# Shaping a nanobody against thioredoxin

Our target was thioredoxin: MATIDVTEENFEQTVTSEGITLVDAWADWCGPCKRFAPVYEKASEEHTDATFAKLDTEANQGLASALEIQSIPTLMIFRDGILVFREAGALPPAALEDLLKQVKDLDMAEVRRQVEEQNAQQA

Our starting nanobody, numbered sequentially rather than by an antibody scheme, was: QLQLVESGGGLVQAGGSLRLSCTASGSIGSAGWFRQGPGKEREFVAYIESSTGSTYYADSVKGRFTISRDNAKNTLYLQMNSLKSEDTAVYYCAALVITSFRMDYVWGKGTRVTVSS

Here is the predicted structure of the unmutated complex.
Amino acid sequence: MATIDVTEENFEQTVTSEGITLVDAWADWCGPCKRFAPVYEKASEEHTDATFAKLDTEANQGLASALEIQSIPTLMIFRDGILVFREAGALPPAALEDLLKQVKDLDMAEVRRQVEEQNAQQA
Amino acid sequence: QLQLVESGGGLVQAGGSLRLSCTASGSIGSAGWFRQGPGKEREFVAYIESSTGSTYYADSVKGRFTISRDNAKNTLYLQMNSLKSEDTAVYYCAALVITSFRMDYVWGKGTRVTVSS
Repeated sequence: MATIDVTEENFEQTVTSEGITLVDAWADWCGPCKRFAPVYEKASEEHTDATFAKLDTEANQGLASALEIQSIPTLMIFRDGILVFREAGALPPAALEDLLKQVKDLDMAEVRRQVEEQNAQQA
Repeated sequence: QLQLVESGGGLVQAGGSLRLSCTASGSIGSAGWFRQGPGKEREFVAYIESSTGSTYYADSVKGRFTISRDNAKNTLYLQMNSLKSEDTAVYYCAALVITSFRMDYVWGKGTRVTVSS
């Protein structure tokens, strides 16, 4: 399956799923978003073990504001519900492919331990 | 925090050459060069993967530009040959930094390249 759309209603469920979830925040008026869209779509067809979500920031202005999206495109990557990458700007295909390899190689046991320590300190 | 500093920009005549350097304050992962011309969007120029050493280039620079790195010096290079007026831009280096729990691109502040006819 190629890309899916996220809204305020399904965003949390989508990004908290086990595995890798990417979110491409975009708008129809955004030239760089249109250039990134085919790169993102091709990757979604090649990496069927990950979820490729798209967030239309014009249709979801409240969510975009809550996520503090200040420029588009913005790419976010979650692994097992943890935000592990966020960057504004379009990526070339080679950089997106490399990034996915790096996300798959993260030591998630260590990542979870770090997040749990931070949450316990703030509780 | 990792810092990237570009150098080597300047004024050069069309057909000439420049070598840009990007020196990092520490180890860097995969890295690349991007540029932004006057009134244009930032665009990809070249990229090198840390794991394989594989290089990738935008079509507009293939055969003229070469990306390389010196890991001992934490330095990324861009050799630019056969320069054209279209190559006039601010050139930025960017590197992927992986901490124990997240990944970020770190960007330099840029170095200006002006190609005169």

Every structure and binding effect here was a model's prediction, presumably a reasonable guess, but never measured.

## Round 1: Y105I

Owing to Y105I, the complex was predicted to weaken. The binder's Tyr105 had rested against target Phe85 and Glu87, and with isoleucine the binder could not be placed reliably. In this background, the aromatic ring may have helped to seat it.

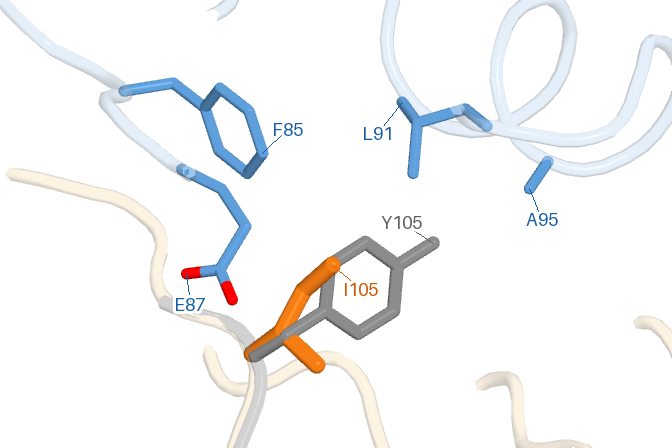
Y105I, with the old side chain gray, the new one orange, and target Phe85, Glu87, Leu91 and Ala95 blue. The close-ups each come from a single predicted structure, whose polar contacts are dashed; the text follows the consensus of the predictions, so the two can differ.

## Round 2: L96M and S100F

For L96M with S100F, the computed call was: far worse. Binder Leu96 had met target Leu99, while Ser100 only grazed the target's Glu110, Val111 and Gln114. No trustworthy pose emerged. Either a disturbed leucine pairing or a bulky ring beside that helix could have been responsible.

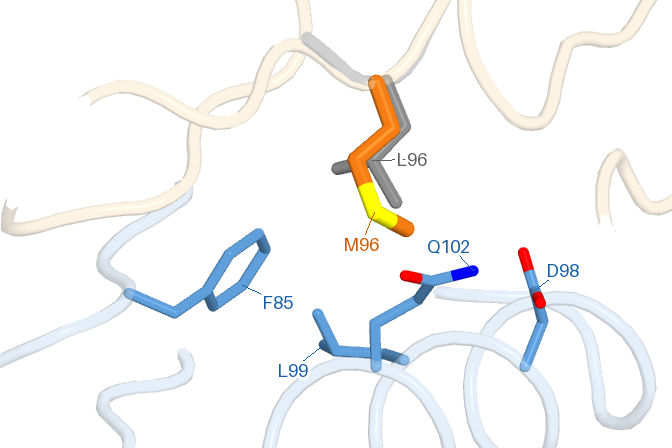
L96M beside target Phe85, Asp98, Leu99 and Gln102.

## Round 3: E49F and M103L

Taken as a whole, the E49F and M103L variant was expected to bind less tightly than the running best. Binder Glu49 had formed a salt bridge with target Lys101. Binder Met103 had made a backbone hydrogen bond to target Val84 and lain among Phe85, Leu99, Gln102 and Val103. Phenylalanine could not supply the charge, but the new pose was uncertain, and so was the cause.

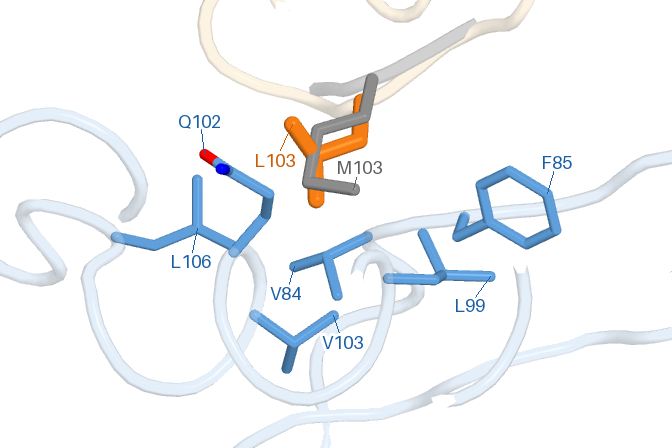
M103L among target Val84, Phe85, Leu99, Gln102, Val103 and Leu106.

## Round 4: I98V

The binder was altered by I98V, and its predicted grip stayed about as it was. Isoleucine had leaned on target Gln102, whereas the shorter valine merely brushed Gln102 and Leu106. Binder Phe34 also lost touch with target Pro92, apparently at little cost. The starting design remained the running best.

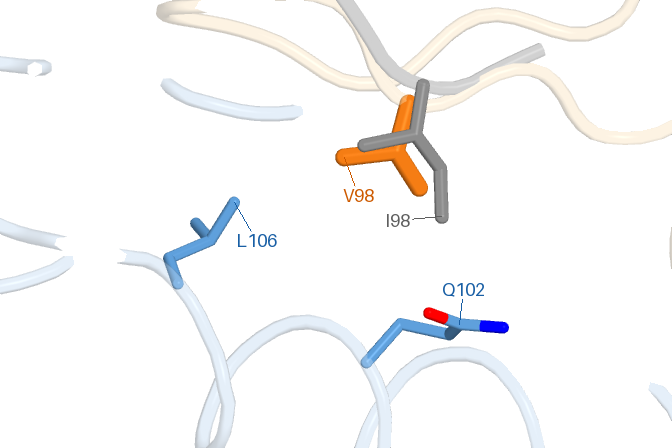
I98V near target Gln102 and Leu106.

## Round 5: R102G and M103V

With R102G and M103V, modelled binding improved, and both mutations were kept. Binder Arg102 had pressed on target Val84, which glycine hardly reached. The binder's new Val103 preserved the backbone bond to that residue and traded target Phe85 for Leu106. Valine's liking for extended backbones may have suited this strand pairing, or removing arginine may have let the loop settle. We could not separate the two.

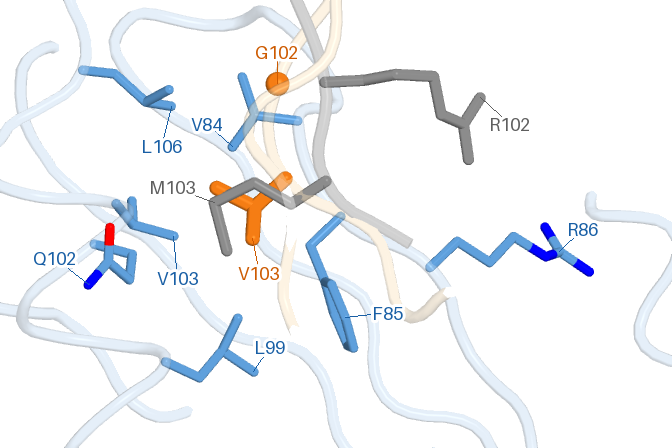
M103V and R102G with target Val84, Phe85, Arg86, Leu99, Gln102, Val103 and Leu106.

## Round 6: L96T and S100I

Owing to L96T and S100I, the modelled complex weakened greatly. Binder Leu96 had sat against target Asp98 and Leu99, and Ser100 against target Gln114. The variant found no dependable placement. Perhaps threonine was too short and polar to replace leucine, or isoleucine suited the polar glutamine poorly.

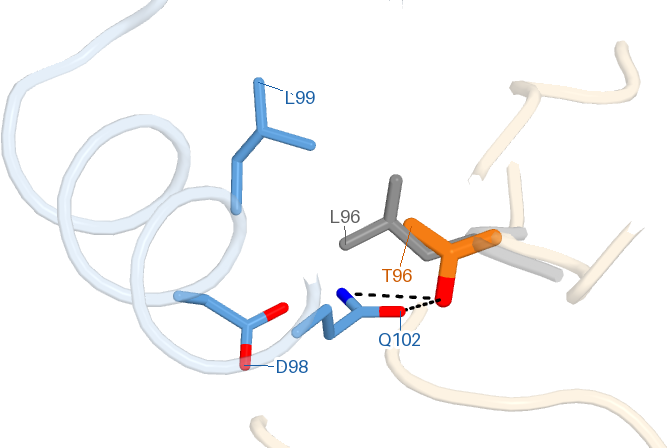
L96T beside target Asp98, Leu99 and Gln102.

## Round 7: L96R and Y105L

For L96R with Y105L, the prediction was: much worse. Binder Tyr105 had been touching target Phe85 and Leu91, and the new arrangement was unresolved. Putting a charge where binder Leu96 had met target Leu99 was plausibly costly, even with acidic Asp98 next door, though the second mutation may have contributed.

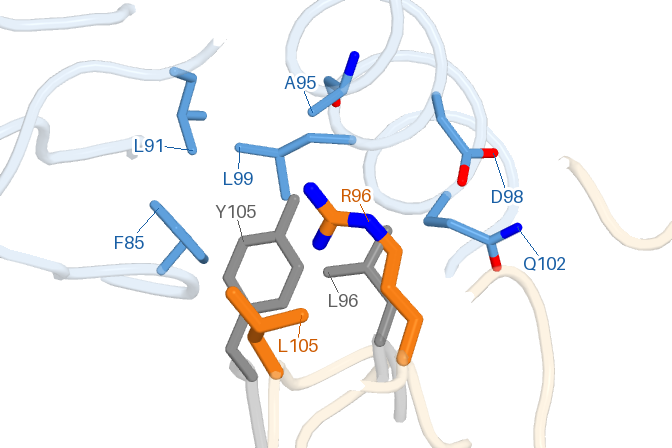
L96R and Y105L laid onto the earlier pose, with target Phe85, Leu91, Ala95, Asp98, Leu99 and Gln102.

## Round 8: S30K and G102F

The S30K and G102F variant was expected to bind far less tightly than the running best. Binder Ser30 had hydrogen-bonded to target Asp98, and Gly102 had skimmed the target's Val84, Leu106 and Val111. Without a reliable pose, we could only suspect that one or both sites lacked room for a large side chain.

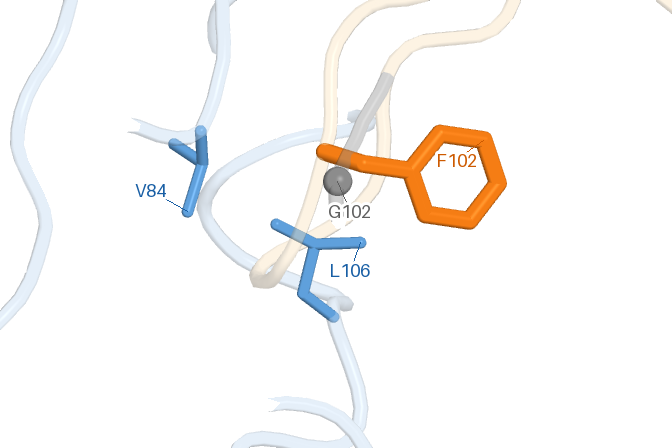
G102F laid onto the earlier pose, near target Val84 and Leu106.

## Round 9: Y105I

The binder was altered by Y105I once more. Its predicted grip tightened, and the mutation was carried forward. Tyrosine had contacted target Phe85 and Leu91; isoleucine lay along the strand on Phe85 and Glu87. Binder Phe34 regained target Pro92, and Ile98 regained target Gln102.

The same mutation had hurt in round 1. Only binder positions 102 and 103 had changed since, so they presumably altered how this stretch met the strand.

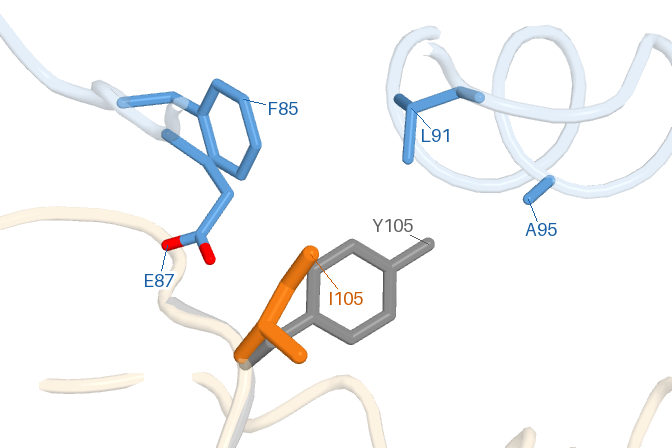
Y105I beside target Phe85, Glu87, Leu91 and Ala95.

## Round 10: F101I and G102R

When it came to F101I and G102R, computed binding suffered badly. Binder Phe101 had spanned target Gln114, Val115 and Gln118, while isoleucine reached only Gln114. Arginine returned to target Val84, and binder Ile98 lost target Leu106. Together with round 5, this suggested a preference for glycine at 102, though neither round isolated it.

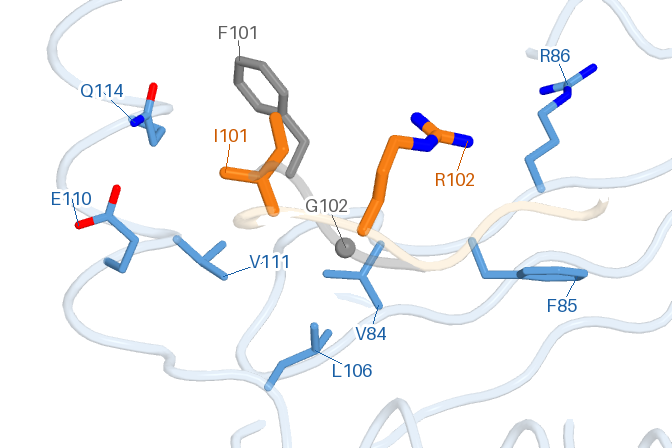
F101I and G102R with target Val84, Phe85, Arg86, Leu106, Glu110, Val111 and Gln114.

## Round 11: I98V

Owing to I98V, the complex was predicted to strengthen, giving us a new running best. Valine held on to target Gln102 but gave up Leu106, and binder Glu49 lost its salt bridge to target Lys101. Those losses did not explain why a previously neutral mutation now helped.

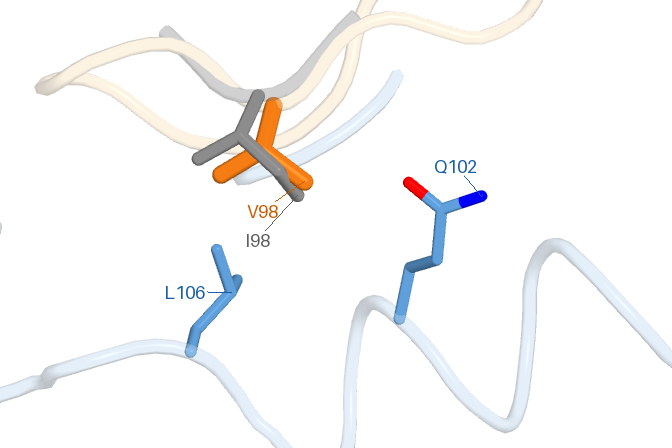
I98V beside target Gln102 and Leu106.

## Round 12: S30D and V98S

For S30D with V98S, the computed call was: far worse. No convincing pose was found. Aspartate replaced a hydrogen-bond partner of target Asp98 with a like charge, which probably repelled it. Serine also removed the nonpolar surface that binder Val98 had offered target Gln102.

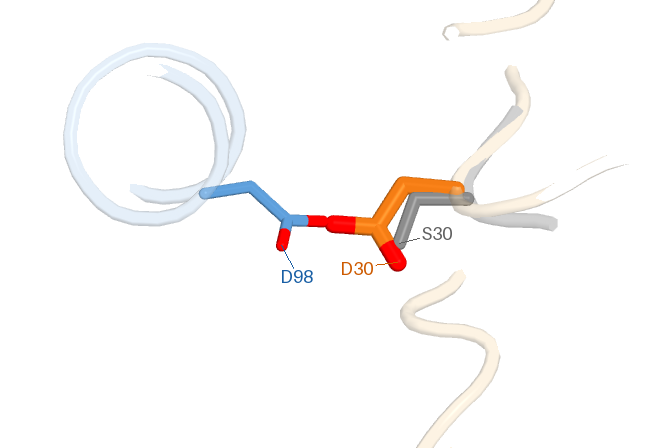
S30D laid onto the earlier pose, next to target Asp98.

## Round 13: Y47W and E49D

The Y47W and E49D variant was expected to bind more tightly than the running best, and it took over. Like tyrosine, tryptophan covered target Ala94 and Ala95 and hydrogen-bonded to Asp98. Binder Asp49 still sat near that acid, but restored the salt bridge to target Lys101. Binder Ser30 gained packing against target Asp98, and a like-charge approach between binder Asp104 and target Glu87 disappeared. The broader ring, the shorter acid or both may have fitted this helix better.

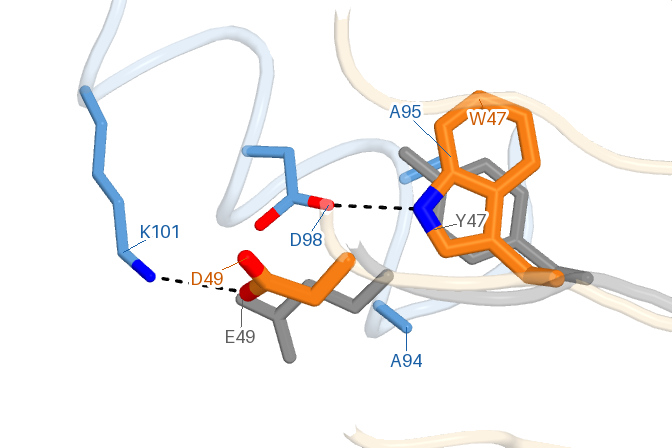
Y47W and E49D against target Ala94, Ala95, Asp98 and Lys101.

## Round 14: L96D and V103Y

The binder was altered by L96D and V103Y, and its predicted grip loosened sharply. Both original side chains had touched target Leu99, with binder Val103 also nestled among target Gln102, Val103 and Leu106. The variant's position was uncertain. An acid beside target Asp98 and a large ring in a snug site were both plausible liabilities.

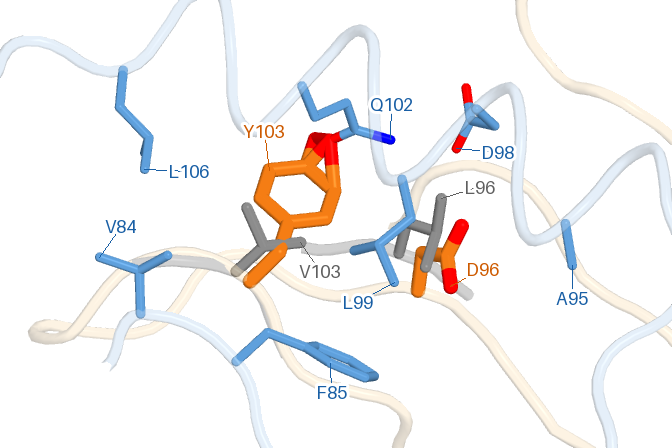
V103Y and L96D with target Val84, Phe85, Ala95, Asp98, Leu99, Gln102 and Leu106.

## Round 15: W47Y and F101V

With W47Y and F101V, modelled binding suffered. Tyrosine kept tryptophan's partners, but binder Ser30 lost its packing on target Asp98, and binder Asp49 lost its salt bridge. Valine retained target Gln114 and Val115 but missed Gln118. Several gains of round 13 were thus undone, which hinted at the tryptophan's value without proving it.

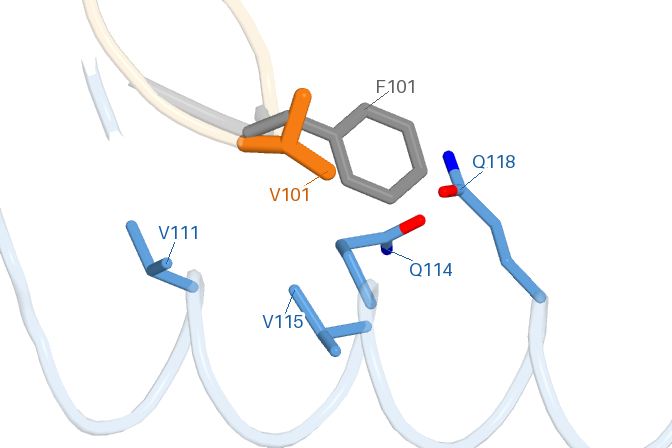
F101V near target Val111, Gln114, Val115 and Gln118.

## Round 16: L96D and V103A

Owing to L96D and V103A, the computed complex weakened severely, with no credible pose. Aspartate again replaced the leucine facing target Asp98 and Leu99, while alanine probably underfilled valine's site. Every variant lacking binder Leu96 had fared far worse, although each carried a second mutation.

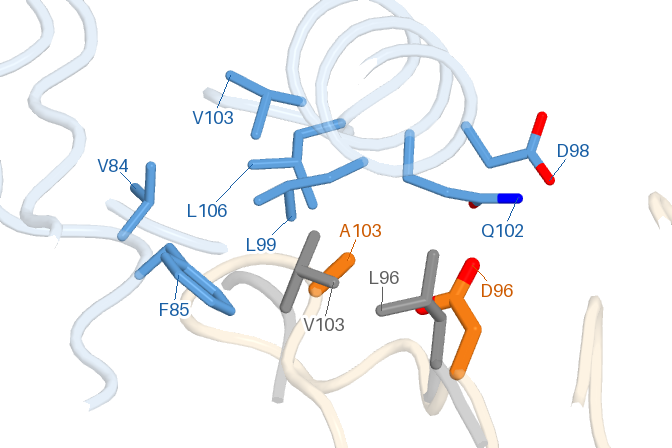
V103A and L96D laid onto the earlier pose, with target Val84, Phe85, Asp98, Leu99, Gln102, Val103 and Leu106.

## Round 17: S100D and F101T

For S100D with F101T, the prediction was: better, and both were kept. Aspartate touched target Gln114, as serine had. Threonine held target Gln114 and Val115 without Gln118, just as valine had in round 15, so the contacts left the gain unexplained. Polar side chains may simply have suited this glutamine-rich helix.

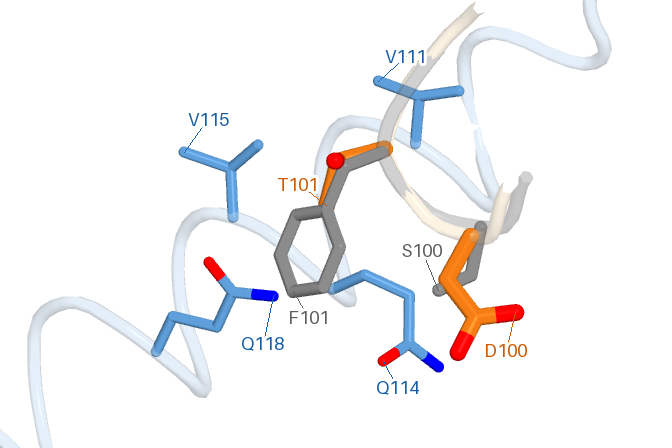
F101T and S100D beside target Val111, Gln114, Val115 and Gln118.

## What this target wanted

The round 17 design was the best overall, with a confidently modelled interface and far better predicted binding than the start. It carried Y47W, E49D, I98V, S100D, F101T, R102G, M103V and Y105I.

Its sequence was: QLQLVESGGGLVQAGGSLRLSCTASGSIGSAGWFRQGPGKEREFVAWIDSSTGSTYYADSVKGRFTISRDNAKNTLYLQMNSLKSEDTAVYYCAALVVTDTGVDIVWGKGTRVTVSS

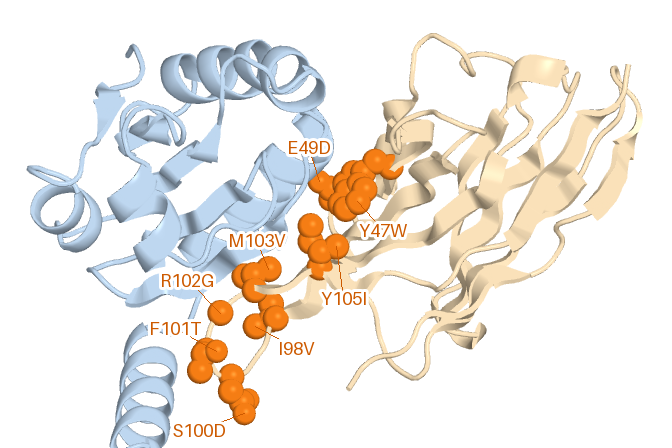
The whole final complex, with the target pale blue, the binder pale orange and side chains that differ from the start as orange spheres.

At the centre, the predictions favored aliphatic binder side chains: Leu96 against target Leu99, Val103 with its backbone bonded to target Val84, and, once Gly102 and Val103 were present in the binder, Ile105 over target Phe85.

Around target Asp98, they favored hydrogen-bond donors, the binder's small Ser30 and broad Trp47, with Asp49 alongside, although its salt bridge was absent from the final model. In the binder's long loop, they favored compact Val98 and the polar pair Asp100 and Thr101 facing target Gln114.

Untested binder residues completed the interface: aromatic Phe34 and Phe44 on target Pro92, Tyr56 on target Ala94, Glu41 paired with target Arg35, and Trp107 hydrogen-bonded to target Glu87.

As for what to avoid, the predictions argued against replacing binder Leu96, a charge at 30, bulk at 102, and a very large or very small residue at 103, though all these warnings came from paired mutations. They also favored retesting a mutation after its neighbors had changed, since Y105I and I98V each helped only in a later background.